User: The target is chorismate pyruvate-lyase from Proteus mirabilis: MFKKSIITHAPIHWLSDEEREEVAENTLSWLLELGSMTRRFEQHCHQVTVMPYQEGFIEYIEPADEQKCLPYSRRYWLREIVLCGDNVPWLLGRTLVPEETLTGEDRQLVNLRTVPLGRYLFQETTLSRDFIHIGQQNGHWLRRSRFQLSDKPLLLTEVFLPASPVYKQ

The starting minibinder is: SKVEEILKKVGESIKAILKQAGNDKSEQMVKVIRIYAKIMFIVVAAQKKPDEDKEEVYKEAKKKFDEMDDEEVEEWLKRVSQ

Predicted structure:
Amino acid sequence: MFKKSIITHAPIHWLSDEEREEVAENTLSWLLELGSMTRRFEQHCHQVTVMPYQEGFIEYIEPADEQKCLPYSRRYWLREIVLCGDNVPWLLGRTLVPEETLTGEDRQLVNLRTVPLGRYLFQETTLSRDFIHIGQQNGHWLRRSRFQLSDKPLLLTEVFLPASPVYKQ
Amino acid sequence: SKVEEILKKVGESIKAILKQAGNDKSEQMVKVIRIYAKIMFIVVAAQKKPDEDKEEVYKEAKKKFDEMDDEEVEEWLKRVSQ
Repeated sequence: MFKKSIITHAPIHWLSDEEREEVAENTLSWLLELGSMTRRFEQHCHQVTVMPYQEGFIEYIEPADEQKCLPYSRRYWLREIVLCGDNVPWLLGRTLVPEETLTGEDRQLVNLRTVPLGRYLFQETTLSRDFIHIGQQNGHWLRRSRFQLSDKPLLLTEVFLPASPVYKQ
Repeated sequence: SKVEEILKKVGESIKAILKQAGNDKSEQMVKVIRIYAKIMFIVVAAQKKPDEDKEEVYKEAKKKFDEMDDEEVEEWLKRVSQ
């Protein structure tokens, strides 16, 4: 039986272009980071580690807002993790990968274990990003990105916890 | 010690989450707090058992947390965030 998601289904307030302009520059720089968030976090602590939370194939995406971002698939690989800076939780990560994306070398996505997703993604030459949507949920910054990996999608949702550097000036 | 420093930072993160929630007793907010509490509970368990297999510590901590009711979770949060 699949456990409840690490990221709540509470309503997300997605920022408009106008609202983005009102975000402090340093905060927005973090939220619009186009490279590896893991690598950026590593600049702010001795070690970034992954705490696995849950993973496995699921047959449907219950939150409709995530399903809108991905094509229909018979099943999706779900991976949820916590990124920790020096063992303090900084970020909740939720990755959804349609089964059709898991071809060739990209089948390794189901074997990451404690490897940060960004380390895998940014070593690939066939990566592109369709969007970054920035939002807030329960007073915490959240972003959602859809990547194309060998022209096939995956969705990453990230919630920034209060202890993370995103909240520090 | 390193463990005490980590526990202090976890406690501060919990305080921030509780302050954000304020007096909101909605079913939605309760679920949010419970998720964050579970994450912190697992992290704390791992720090208290550094010599044990982390996979087994995580698994046991997840199971133990899921057996706690809302009042037990609230009491734990208060204790850790002192």

All structures and binding effects here are computed predictions, not measurements.

Would the Q28I/K62Q mutant be preferred over the starting design?

Model: No, the start is predicted to bind far better. Binder Gln28 rests against target Ala10, and binder Lys62 hydrogen-bonds to the backbone of target Tyr53. The mutant cannot be placed reliably, so neither swap can be singled out.

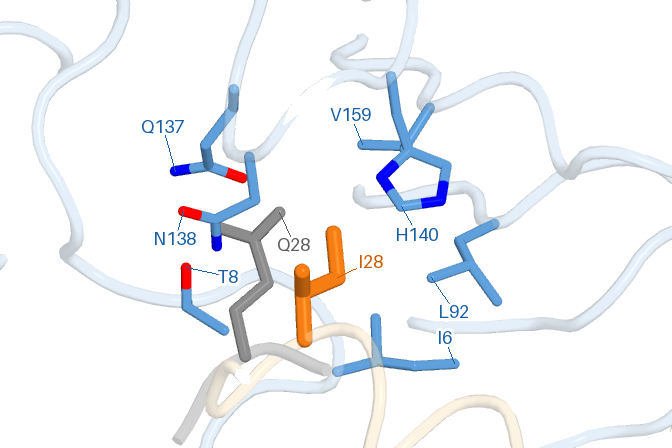
Q28I near target Thr8 and Asn138, with the old binder overlaid on the new pose, the old side chain gray, the new orange and target residues blue. In every panel, a dashed line is a polar contact in that particular model; the description keeps to bonds found in a majority of the models.

User: Rate Y36N/K38I/E55L for affinity.

Model: Strongly negative, the prediction says. Binder Tyr36 lies against target Leu92 and Leu161 and hydrogen-bonds to target His140. Small, polar asparagine may suit that greasy patch poorly, though the mutant's position is uncertain and the other swaps could contribute.

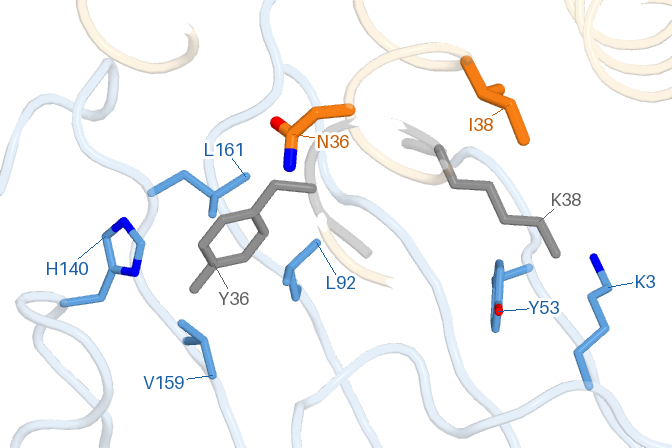
Y36N/K38I near target Tyr53, Leu92, His140 and Leu161.

User: What's the binding verdict on S13A/Y36E?

Model: Unfavorable: much weaker predicted binding, with no dependable pose. Binder Ser13 only grazes the target, so the likelier cause is replacing binder Tyr36 with a charge beside the target's leucines.

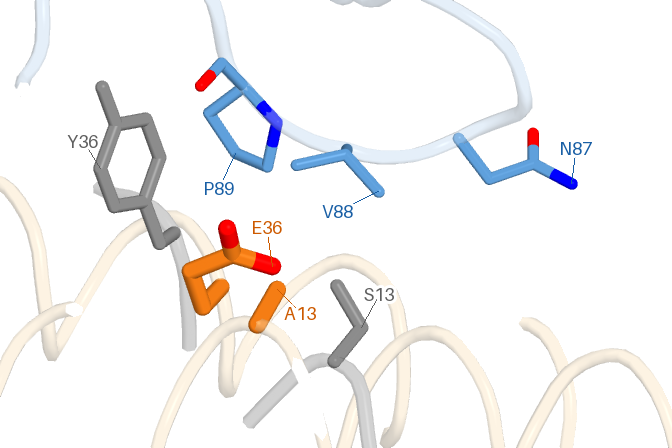
S13A/Y36E overlaid near target Asn87, Val88 and Pro89.

User: How does S13V/I35E/E55D affect recognition?

Model: Predicted recognition suffers badly, and the placement becomes unclear. Binder Ile35 sits against target Ile6 and Thr8, where burying glutamate would plausibly be costly.

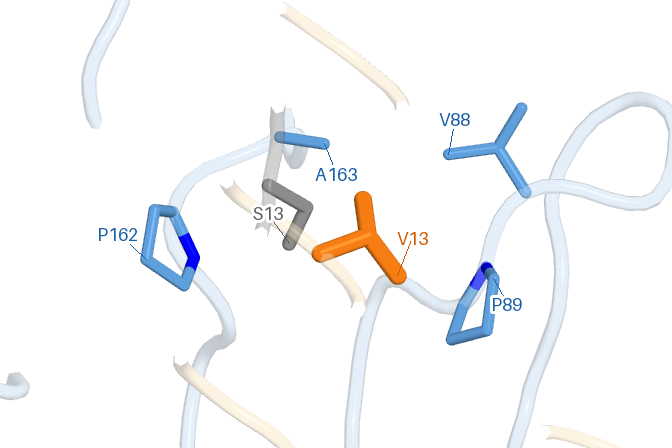
S13V near target Val88, Pro89 and Pro162.

User: Would Y36L/K38E/Q47A/K62I beat the running best?

Model: No, the start is expected to bind far better. The swaps remove side chains that hydrogen-bond to target His140 and the target Tyr53 backbone, but without a trustworthy pose the cause stays open.

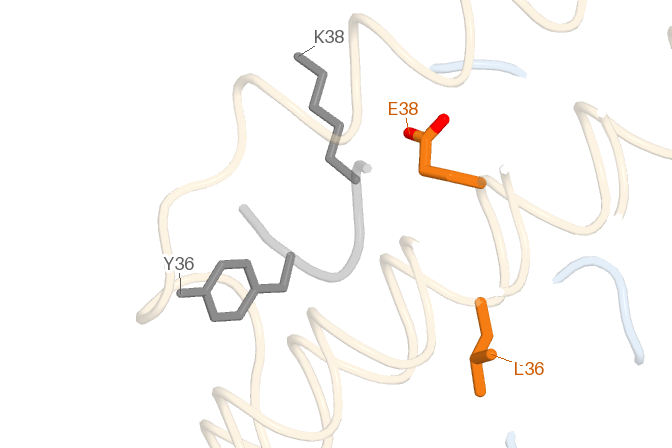
Y36L/K38E overlaid, with no target residue close enough to draw.

User: Is Q28E/K31Q/K62Q positive, negative or null for affinity?

Model: Positive, as modelled, and it becomes the running best. Binder Lys62 sits near the likewise positive target Lys3, whereas Gln62 hydrogen-bonds to it. Binder Lys38 also stops crowding that lysine, while binder Glu28 and Gln31 make only glancing contact. Reduced repulsion is a plausible explanation.

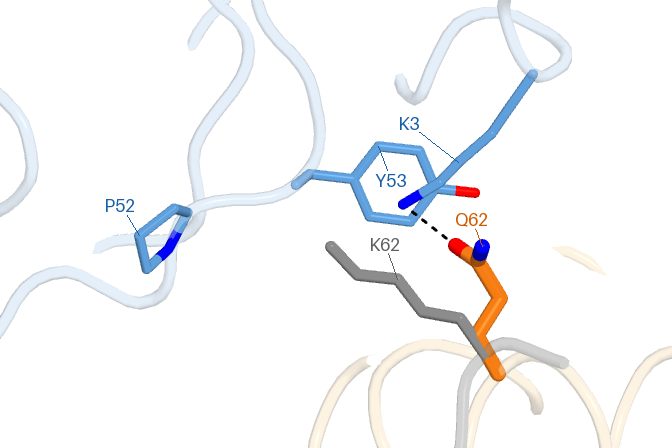
K62Q near target Lys3, Pro52 and Tyr53.

User: What's the verdict on L7V/V32I/V43H?

Model: Unfavorable: weaker predicted binding. Binder residue 32 moves from target Thr8 and Asn138 to Leu161, and binder residue 43 from target Pro89 to Asn87. The binder shifts and its first helix loses target Pro162, but the contacts offer no clear culprit.

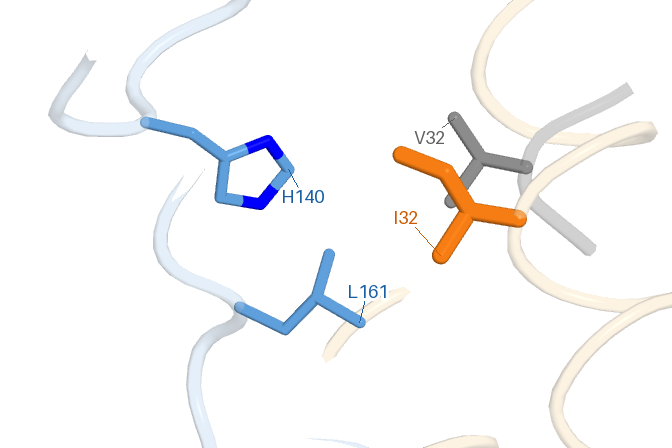
V32I overlaid near target His140 and Leu161.

User: What does L7V/K38M/V43H/S81L do to recognition?

Model: Predicted recognition improves, and all four swaps carry forward. Binder Met38 keeps lysine's contact with target Tyr53 without the charge, which may suit an aromatic ring near the target's lysines. The pose shifts: binder His43 meets target Asn87, and binder Glu27 forms a salt bridge with target Lys4. Binder Val7 and Leu81 make no lasting contact.

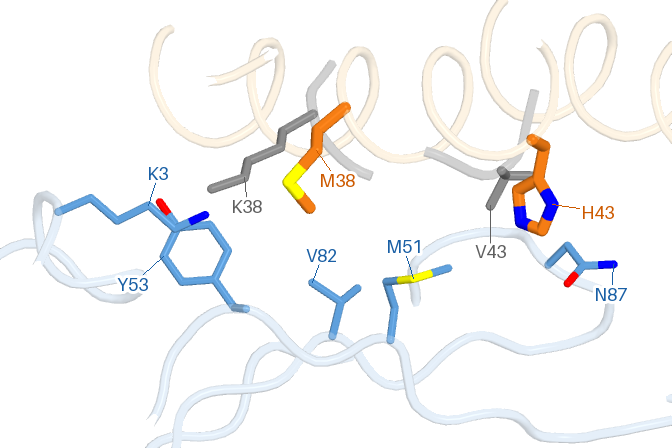
K38M/V43H overlaid near target Tyr53 and Asn87.

User: Would E28Q/Y36L be preferred over the running best?

Model: No, the running best is predicted to bind better. Binder Gln28 trades glutamate's hydrogen bond to target Asn138 for bonds to target Thr8 and Gln137. Binder Leu36 keeps target Pro89 but loses target Leu161. Either swap could matter.

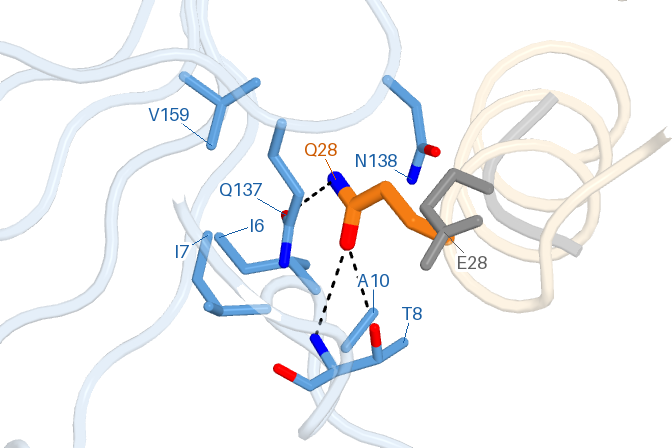
E28Q near target Thr8, Gln137 and Asn138.

User: Rate K9I/E28Y/Q31S/Y36V for affinity.

Model: Negative, by prediction. Binder Tyr28 hydrogen-bonds to target His140 instead of Asn138, binder Ser31 loses glutamine's bond to the target Ser5 backbone, and binder Val36 misses target Leu161. The salt bridge to target Lys4 also goes, so several losses may add up.

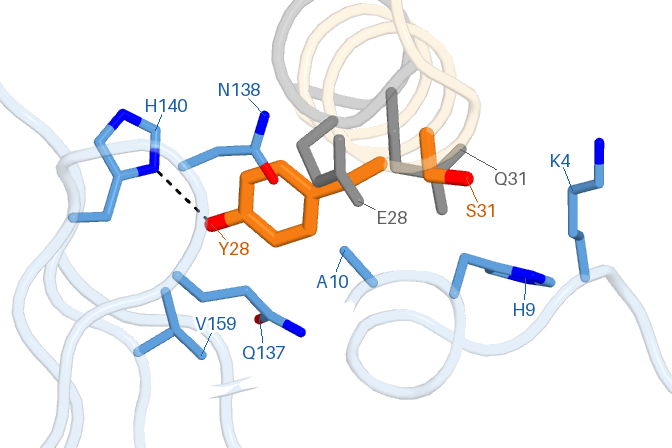
E28Y/Q31S near target Lys4, Asn138 and His140.

User: What's the binding verdict on Q31L/M38W/Y58V?

Model: Unfavorable: weaker computed binding. Binder Trp38 covers more of the target, but binder Leu31 cannot make the side-chain bond to target Ser5, and binder Val58 loses target Met51. The added bulk apparently fails to compensate.

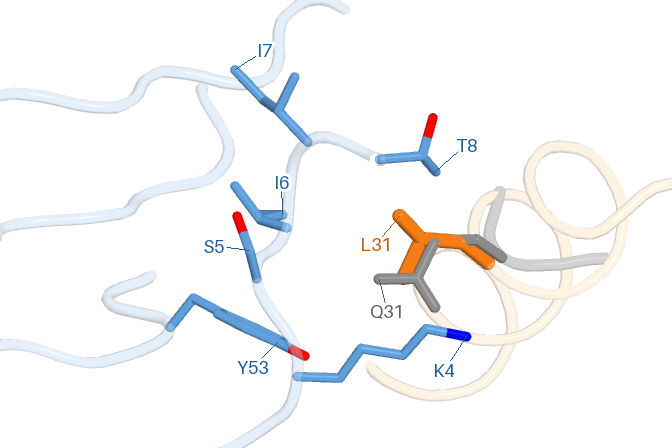
Q31L near target Ser5, Ile6, Ile7 and Thr8.

User: How does E28Q/I35E/H43V change recognition?

Model: Modelled recognition suffers greatly, with no reliable placement. Binder Ile35 nestles among target Ile6, Val82 and Leu92 in the running best. Glutamate here again accompanies a large loss, suggesting that this hydrophobic patch disfavors charge.

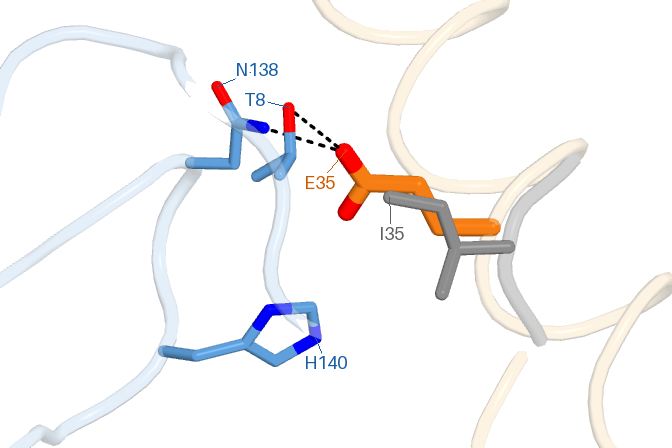
I35E overlaid near target Thr8, Asn138 and His140.

User: Would K9F/Y58V engage the target better than the running best?

Model: No, its predicted binding is far weaker. Binder Phe9 keeps target Val88 and adds target Ala163, while binder Val58 scarcely reaches target Met51. Shortening Tyr58 is again suspect, though the contacts hardly explain so large a drop.

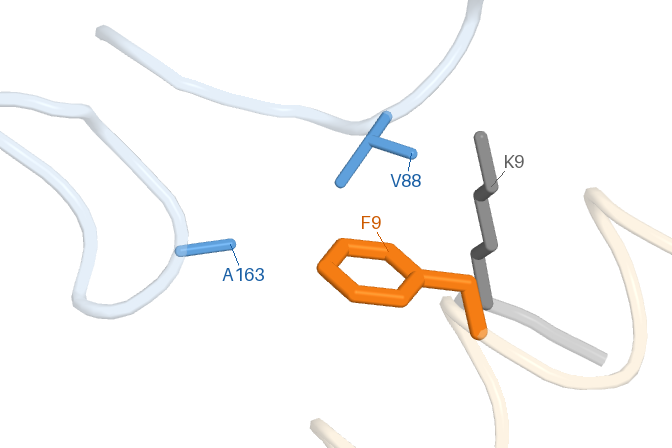
K9F near target Val88 and Ala163.

User: Rate L18I/Q31K/V32N/H43V for affinity.

Model: Strongly negative, as computed. The binder shifts, and its Lys31 loses the bond to target Ser5 and sits against target Lys4, whose salt bridge disappears. Binder Asn32 gives up target Leu161 for a bond to target Asn138. Like charges and lost hydrophobic contact may both hurt.

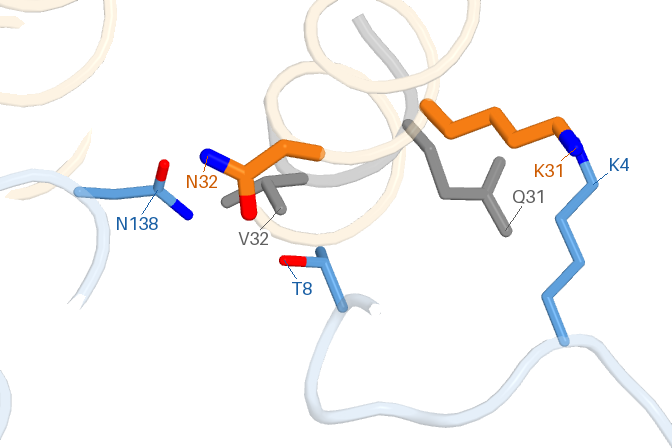
Q31K/V32N overlaid near target Lys4, Thr8 and Asn138.

User: What's the verdict on V10Y/E27D/Q31Y?

Model: Unfavorable: much weaker predicted binding. Both tyrosines add contacts, but the shorter binder Asp27 loses the salt bridge to target Lys4. The pose shifts, perhaps to fit the rings, and binder Ile6 and Lys9 leave target Asn87 and Val88.

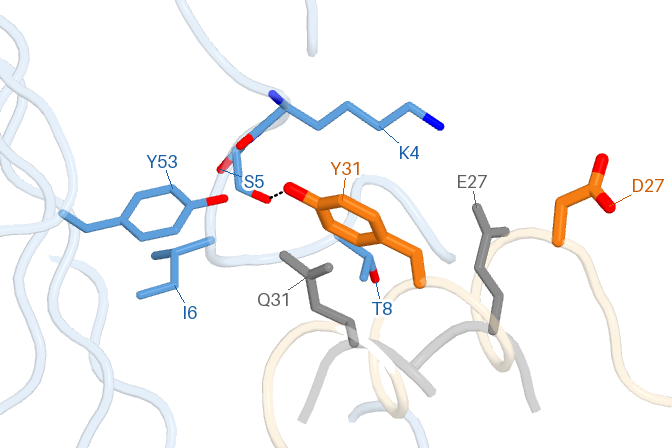
E27D/Q31Y near target Lys4, Ser5 and Thr8.

User: What is the effect of M29Q/Y36L on recognition?

Model: Predicted recognition improves, giving a new running best. Binder Gln29 brushes target Asn138, binder Leu36 keeps target Pro89 while losing Leu161, and binder Gln31 gains a hydrogen bond to target Tyr53. Since Y36L also appears in losing mutants, its effect seems to depend on the accompanying swaps.

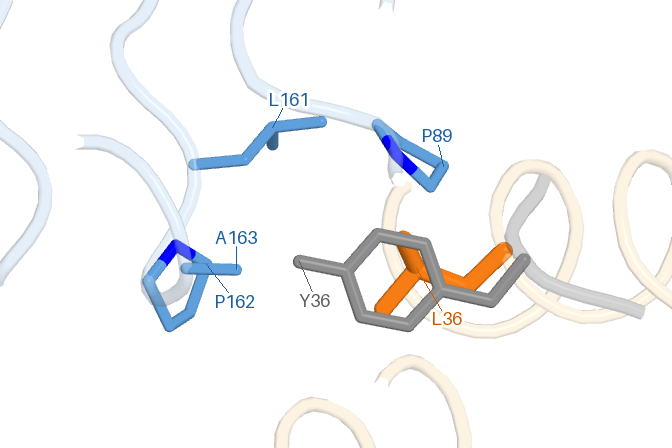
Y36L near target Pro89 and Leu161.

User: Would V10T/V32I/V80I be preferred over the running best?

Model: Yes, it is predicted to bind better, and the swaps are kept. Binder Ile32 retains valine's contact with target His140 and adds target Leu161, perhaps filling room left by binder Tyr36, which was still present in the earlier V32I mutant. Binder Thr10 stays on target Pro89, binder Ile80 makes no persistent contact, and binder Gln20 gains a bond to the target Asn138 backbone.

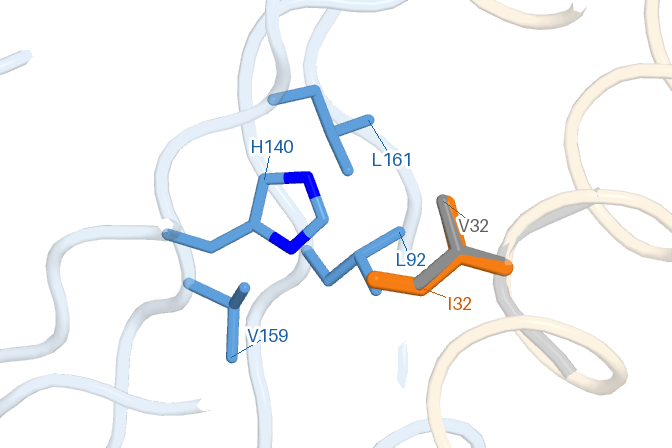
V32I near target His140 and Leu161.

User: Which design is best overall?

Model: That last mutant, with a confidently modelled interface and far better predicted binding than the start: SKVEEIVKKTGESIKAILKQAGNDKSEEQVQIIRILAMIMFIHVAAQKKPDEDKEEVYKEAQKKFDEMDDEEVEEWLKRILQ

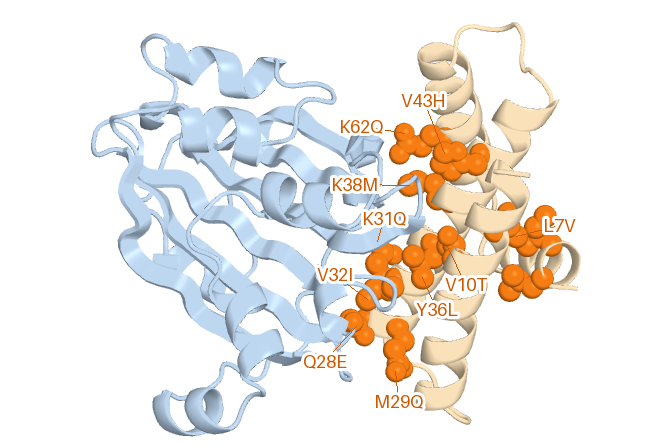
The final complex, with the target pale blue, the binder pale orange and side chains that differ from the start as orange spheres.

User: What does this target want from a binder?

Model: The predictions favor a hydrophobic center on the binder's second helix. Its Ile32, Ile35, Leu36, Met38, Ile39 and Ile42 cover the target's Ile6, Met51, Tyr53, Val82, Pro89, Leu92 and Leu161. Binder Tyr58 adds a side chain long enough to reach target Met51.

Around that center they favor polar partners: binder Gln20 and Glu28 for the target's Asn138 and His140 region, Gln31 and Gln62 for the target backbone, His43 for target Asn87, and Asp66 for target Lys3.

They disfavor charged or small polar residues at binder positions 32, 35 and 36, lysines facing target Lys3 and Lys4, and shortening binder Glu27 or Tyr58. Every mutant combines swaps, so these preferences for individual positions remain inferences.